Side-chain swaps in a nanobody modelled against a DUF503 protein

The surface covered by the binder consisted of a helical face and a neighbouring stretch of strand on a DUF503 domain-containing protein from Anaerolineae. The helical part mixed charged and polar side chains with small hydrophobic ones, while the strand contributed aromatic and aliphatic groups. The binder was a nanobody (VHH) of 120 residues. Every structure and effect described here came from computational prediction, and binding was never measured.

Target sequence: MICVLECRFILPGCSSLKEKRSQVKPLINRLQREFNLSASEIDLQDIHDQAVIGCALISPDRVFMEKVMQRVVIFIEAYWKNMQLVDYKIEFY

Starting nanobody sequence: QVQLQESGGGLVQPGGSLRLSCTASESNVRIFSMGWYRQISGKERELVARIFYLIDYTDYSDSVKGRFTITRDNTKNTVYLQMNSLKRGDTAVYYCNAFISYRGRYSRIWGQGTQVTVSS

Residues were numbered sequentially along each chain, without an antibody numbering scheme. In the starting model, the binder's CDR1 and CDR2 loops lay against the helical face, between Glu66 and Glu77 of the target. CDR3 covered the target's strand from Tyr88 to Phe92 and also reached its Arg62 and Glu66. Each design introduced one swap into the parent sequence, meaning the best sequence found up to that point, and was judged against it.

1. The swap R108G, in CDR3, was predicted to be harmful. The binder's Arg108 had packed against Tyr88 on the target's strand, whereas glycine hardly reached the ring. Arginine offers a long stem and a flat charged tip, both able to lie against an aromatic side chain, and losing that surface probably accounted for the result. The parent sequence was kept.

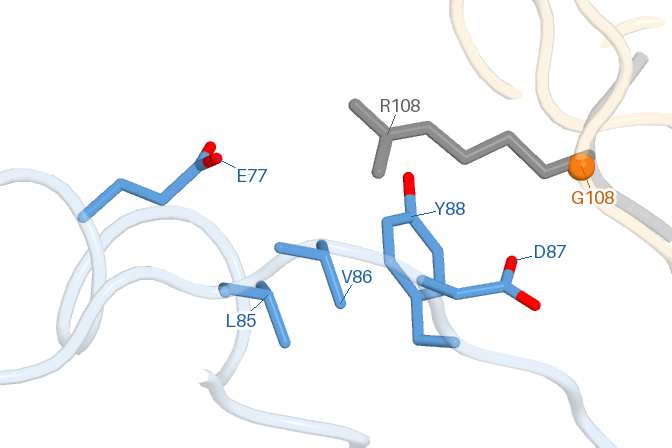
The R108G swap near target Asp87 and Tyr88, with the old side chain in gray, the new one in orange and the target's residues in blue. These views use one predicted model apiece and draw its polar contacts as dashes; the text counts only contacts that most of the models share.

2. R108W, at the same position, was predicted to be severely harmful. Arginine's contact with the target's Tyr88 could not be compared with a new one, because the model no longer placed the binder reliably. Tryptophan can in principle stack with tyrosine, but its rigid, uncharged rings may have been a poor substitute for a flexible, charged chain. The swap was discarded.

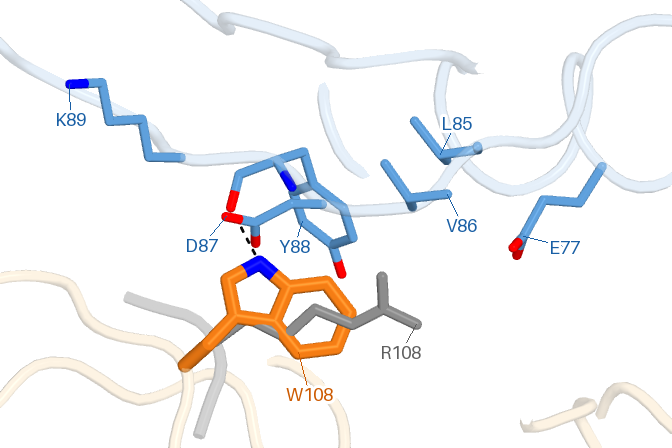
The R108W swap, shown with target Asp87, Tyr88 and Lys89.

3. Valine at this site, R108V, was also predicted to be harmful. The parent's packing on the target's Tyr88 again gave way to an uncertain binding arrangement. Since glycine, a large aromatic and a short branched side chain all fell short, the position appeared to need arginine's reach, its charge or both. Arg108 stayed.

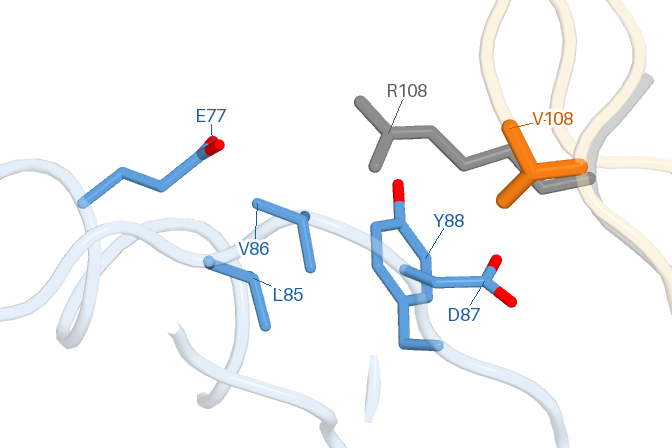
The R108V swap, shown with target Val86, Asp87 and Tyr88.

4. In CDR2, the swap I55V was predicted to be helpful. Isoleucine had rested on Lys67 of the target's helix; valine kept that contact and also packed against Arg71, one turn further along. Although both target residues are charged, their hydrocarbon stems can support a nonpolar group. Valine, one carbon smaller than isoleucine, may have settled between them more easily. This design became the parent sequence.

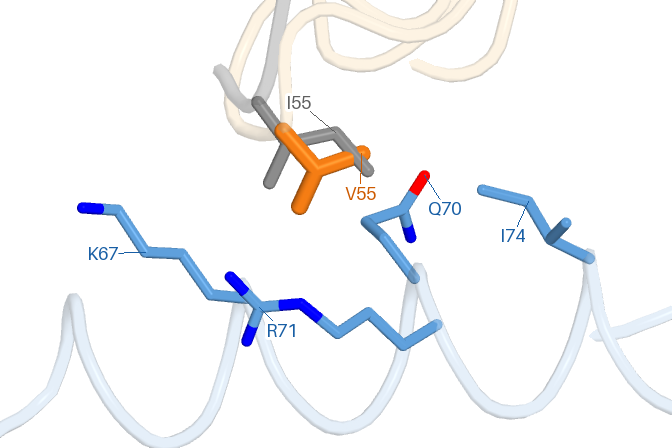
The I55V swap, shown with target Lys67, Gln70, Arg71 and Ile74.

5. The prediction for L54R, at the adjacent CDR2 position, was strongly harmful. The binder's Leu54 had packed on the target's Glu66 and Lys67, but with arginine no dependable model of the complex emerged. A positive charge might have paired with the glutamate, yet it would also have sat near the lysine. A neutral side chain seemed better suited to this spot, and leucine was retained.

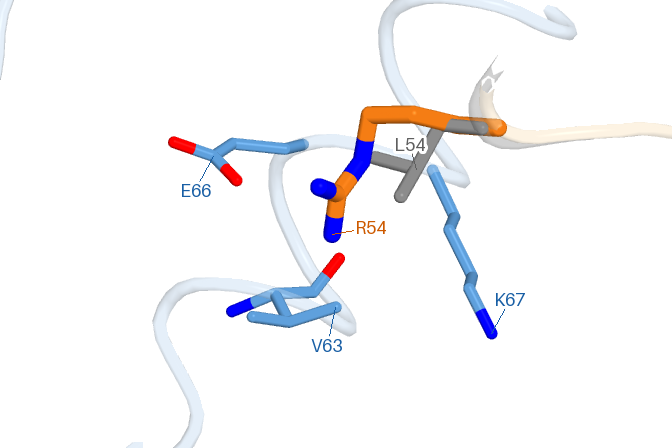
The L54R variant laid onto the earlier design's pose, with target Val63, Glu66 and Lys67.

6. F32L, in CDR1, was predicted to be helpful. Phenylalanine had packed against the target's Glu66, while leucine only grazed Glu66 and Gln70. Elsewhere, the binder's Phe99 lost its contact with the target's Gln70, and the binder's Asp59 came close to the like-charged Glu77 of the target. These changes did not explain the gain, although a smaller side chain may have eased the fit of the loop. The swap was carried forward with Val55.

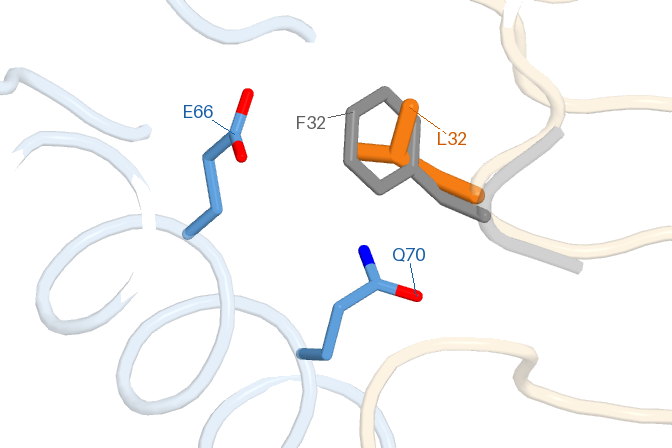
The F32L swap, shown with target Glu66 and Gln70.

7. The CDR2 swap T58I was predicted to be harmless, leaving the design about level with its parent. Neither threonine nor isoleucine made lasting contact with the target. Exchanging a hydroxyl-bearing side chain for a hydrophobic one presumably mattered little so far from the partner. With nothing gained, the parent sequence kept Thr58.

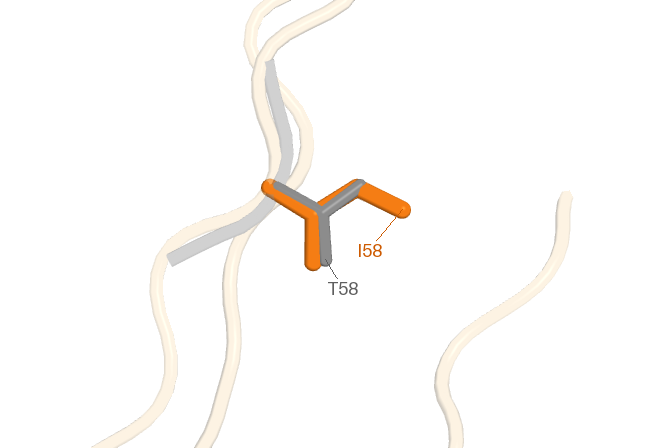
The T58I swap, with no target residue close enough to be drawn.

8. V55E placed an acid in CDR2 and was predicted to be very harmful. Valine had packed on the target's Lys67 and Arg71; glutamate still touched Lys67 and formed a salt bridge with Arg71. Around the target's Glu77, the binder gained a hydrogen bond from framework Tyr37, and its Asp59 was no longer close by. However, the binder's Phe52 lost its packing on the target's Val73, and its Arg108 lost a salt bridge that it had made in the parent with the target's Asp87. The new charge pair thus appeared to come at the expense of the wider fit, and valine was kept.

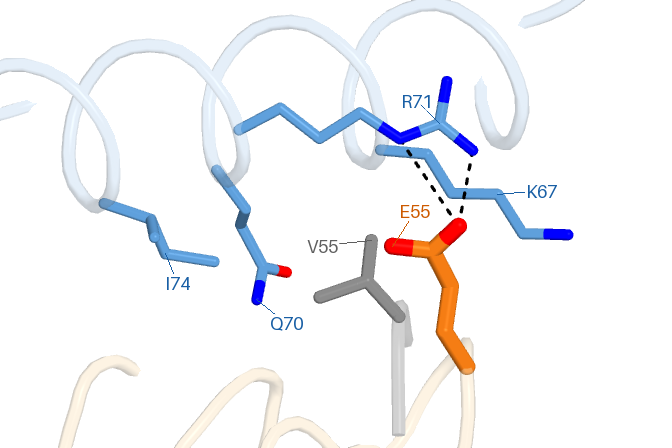
The V55E swap, shown with target Lys67, Gln70, Arg71 and Ile74.

9. A helpful effect was predicted for S33N in CDR1. Serine had scarcely touched the target's Gln70 and Tyr88, whereas asparagine formed hydrogen bonds with both, linking the helix to the strand. Its amide extends further than serine's hydroxyl and can both donate and accept hydrogen bonds, which plausibly suited the gap. The binder's Phe99 gave up its contact with the target's Lys89, apparently an affordable loss. Asn33 joined Leu32 and Val55 in the parent sequence.

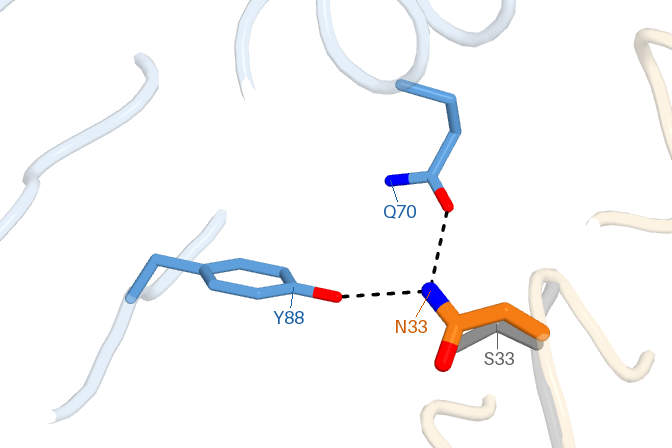
The S33N swap, shown with target Gln70 and Tyr88.

10. Y106F removed a hydroxyl group from CDR3 and was predicted to be highly harmful. The binder's Tyr106 had hydrogen-bonded to the target's Arg62 and Glu66 while packing on Glu66, Ile90 and Phe92. With phenylalanine, the binder's placement became uncertain. Because the ring was unchanged, the result suggested that the hydroxyl helped to anchor it beside the charged pair. The swap was not adopted.

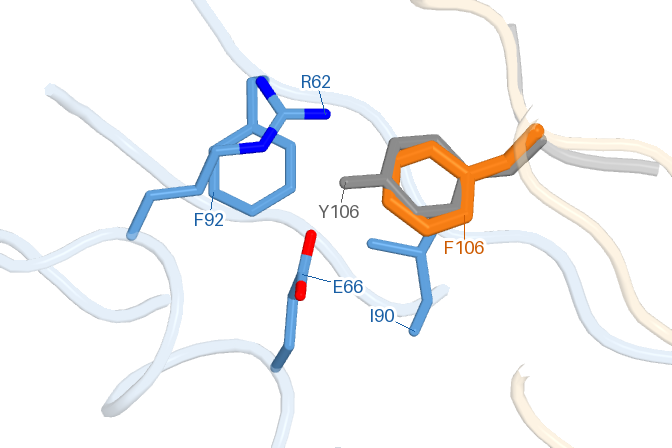
The Y106F swap, shown with target Arg62, Glu66, Ile90 and Phe92.

11. Back in CDR2, L54G was predicted to be markedly harmful. Leucine's packing on the target's Glu66 and Lys67 dwindled to a faint contact with Lys67. The binder gained a backbone hydrogen bond from Tyr53 to the target's Gln70, and its Phe99 again touched the target's Lys89, but these did not compensate. Together with the arginine design, this pointed to a need for nonpolar bulk at position 54; glycine may also have loosened the loop. Leu54 remained.

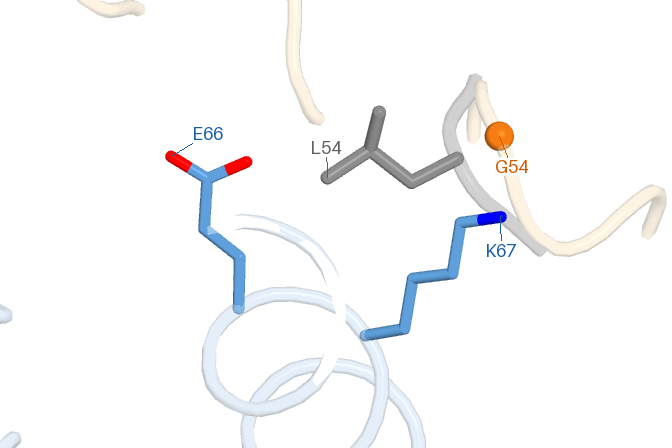
The L54G swap, shown with target Glu66 and Lys67.

12. The CDR3 swap Y106I was predicted to be harmful. Isoleucine preserved tyrosine's packing on the target's Glu66, Ile90 and Phe92, but could not make its hydrogen bonds to Arg62 and Glu66. The binder's Gly104 gained a backbone hydrogen bond to Arg62 and its Leu32 packed on Glu66, while its Phe99 lost contact with Ile90. These adjustments may have softened the loss of the hydroxyl, although it was unclear why phenylalanine had not been accommodated similarly. Tyrosine was kept.

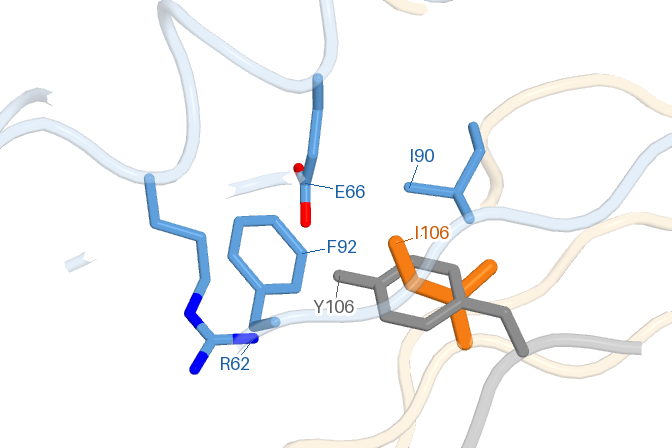
The Y106I swap, shown with target Arg62, Glu66, Ile90 and Phe92.

13. With Y106Q, the predicted effect was severely harmful. In place of tyrosine's hydrogen bonds and packing, the model gave no trustworthy arrangement of the two proteins. Glutamine can form hydrogen bonds, but offers little hydrophobic surface for the target's Ile90 and Phe92. Taken together, the swaps at this position suggested that both a nonpolar body and a polar tip were needed. The parent sequence was unchanged.

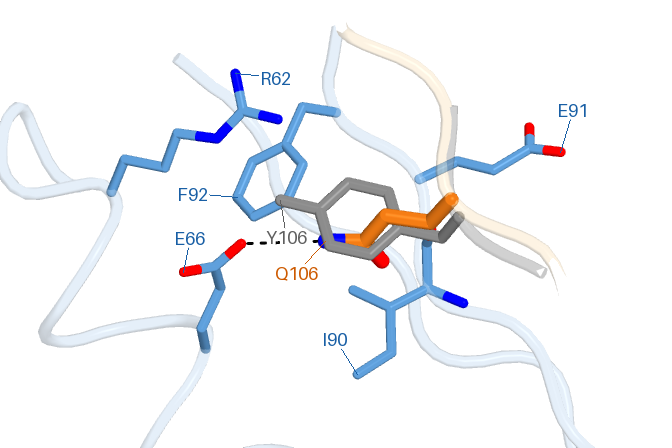
The Y106Q swap, shown with target Arg62, Glu66, Ile90 and Phe92.

14. Proline in CDR2, introduced by V55P, was predicted to be strongly harmful. Like valine, it packed on the target's Lys67 and Arg71, but the binder's neighbouring Leu54 lost its contact with the target's Glu66. Proline restricts the backbone and lacks an amide hydrogen, so it may have distorted the loop. The contacts alone did not account for so large a decline. Val55 was retained.

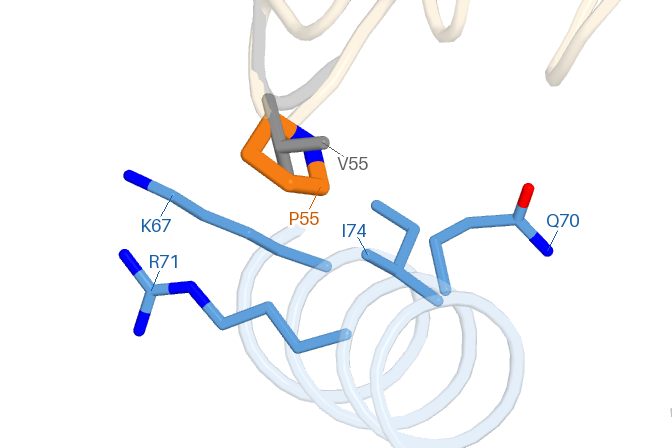
The V55P swap, shown with target Lys67, Gln70, Arg71 and Ile74.

15. Y57S, further along CDR2, was predicted to be very harmful. The binder's Tyr57 had lain against Ile74 on the target's helix, which serine could hardly reach. Since serine also carries a hydroxyl, the important feature was probably the size of the ring and the cover it gave to this hydrophobic side chain. The swap was dropped.

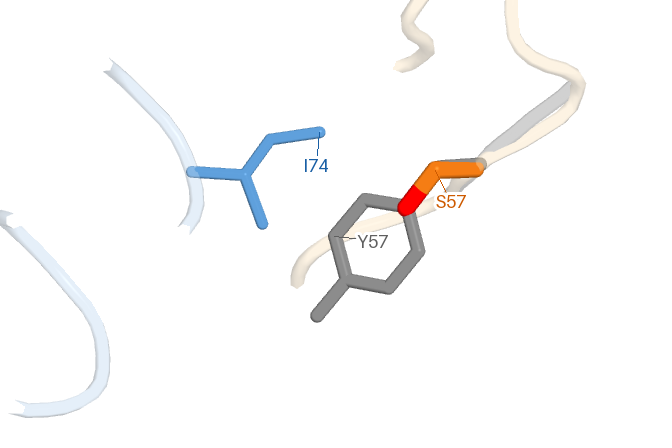
The Y57S swap, shown with target Ile74.

16. The swap R50N, in CDR2, was predicted to be harmless, with little difference from the parent. Arginine had formed a salt bridge with the target's Glu77, while asparagine made no persistent contact. The binder's Tyr37 instead hydrogen-bonded to Glu77, and its Phe99 packed on the target's Lys89. These contacts may have offset the loss, or the salt bridge may have contributed little. The parent sequence kept Arg50.

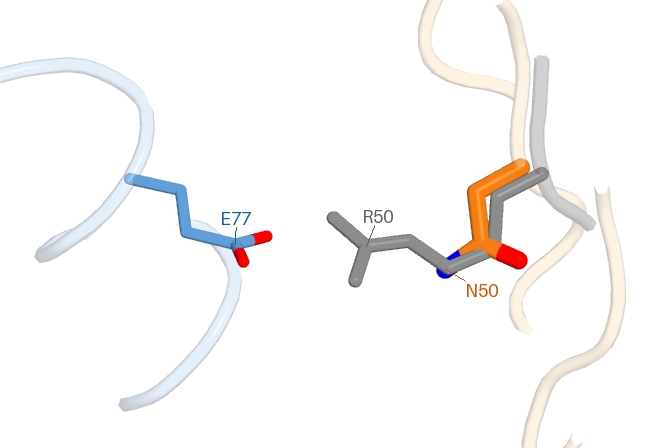
The R50N swap, shown with target Glu77.

17. In CDR1, N33Y was predicted to be highly harmful. Asparagine had hydrogen-bonded to the target's Gln70 and Tyr88. Tyrosine kept a hydrogen bond to Tyr88 and packed against it, but lost the link to Gln70, and the binder's Phe52 no longer packed on the target's Val73. The site appeared to suit an intermediate size, with serine too short and tyrosine too bulky to bridge helix and strand. Asn33 was kept.

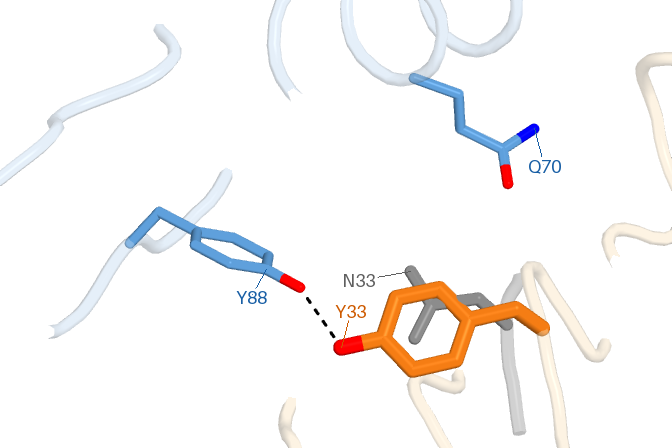
The N33Y swap, shown with target Gln70 and Tyr88.

The best sequence overall was that of design 9, which combined I55V, F32L and S33N. It was predicted to be a large improvement on the starting nanobody, and its interface was modelled with confidence.

Final nanobody sequence: QVQLQESGGGLVQPGGSLRLSCTASESNVRILNMGWYRQISGKERELVARIFYLVDYTDYSDSVKGRFTITRDNTKNTVYLQMNSLKRGDTAVYYCNAFISYRGRYSRIWGQGTQVTVSS

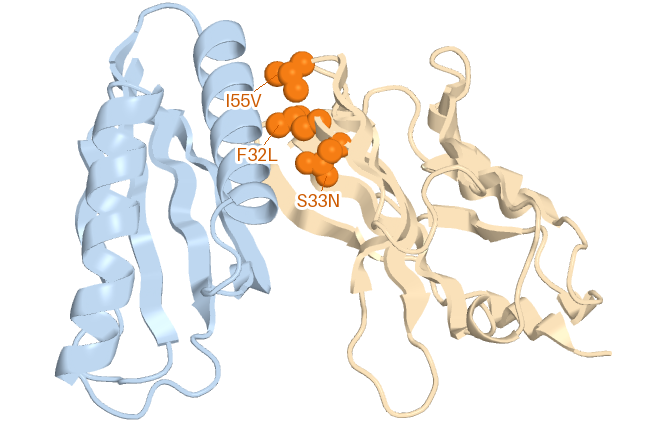
The whole final complex, with the target in pale blue, the binder in pale orange and the side chains that differ from the start as orange spheres.

The predictions favored a binder that held the target's helix and strand together through closely fitted side chains. In CDR3, they favored tyrosine at position 106, with its ring on the target's Ile90 and Phe92 and its hydroxyl at Arg62 and Glu66, and arginine at 108 beside the target's Tyr88. In CDR1, they favored leucine over phenylalanine at 32, and a compact amide at 33 to join the target's Gln70 and Tyr88. In CDR2, the preference was for hydrophobic cover of the helix: leucine at 54 on the target's Glu66 and Lys67, valine at 55 on Lys67 and Arg71, and a large ring at 57 on Ile74. The binder's Arg30, Phe52 and Phe99 also contacted the target in the final model, but were never varied. Positions 50 and 58 each tolerated the one swap tried.

The predictions argued against arginine or glycine at 54, glutamate or proline at 55, a bulky ring at 33, a small side chain at 57, and every tested replacement of Tyr106 or Arg108. Although the target's helix carried many charges, the models favored packing against them over the charged swaps that were tried.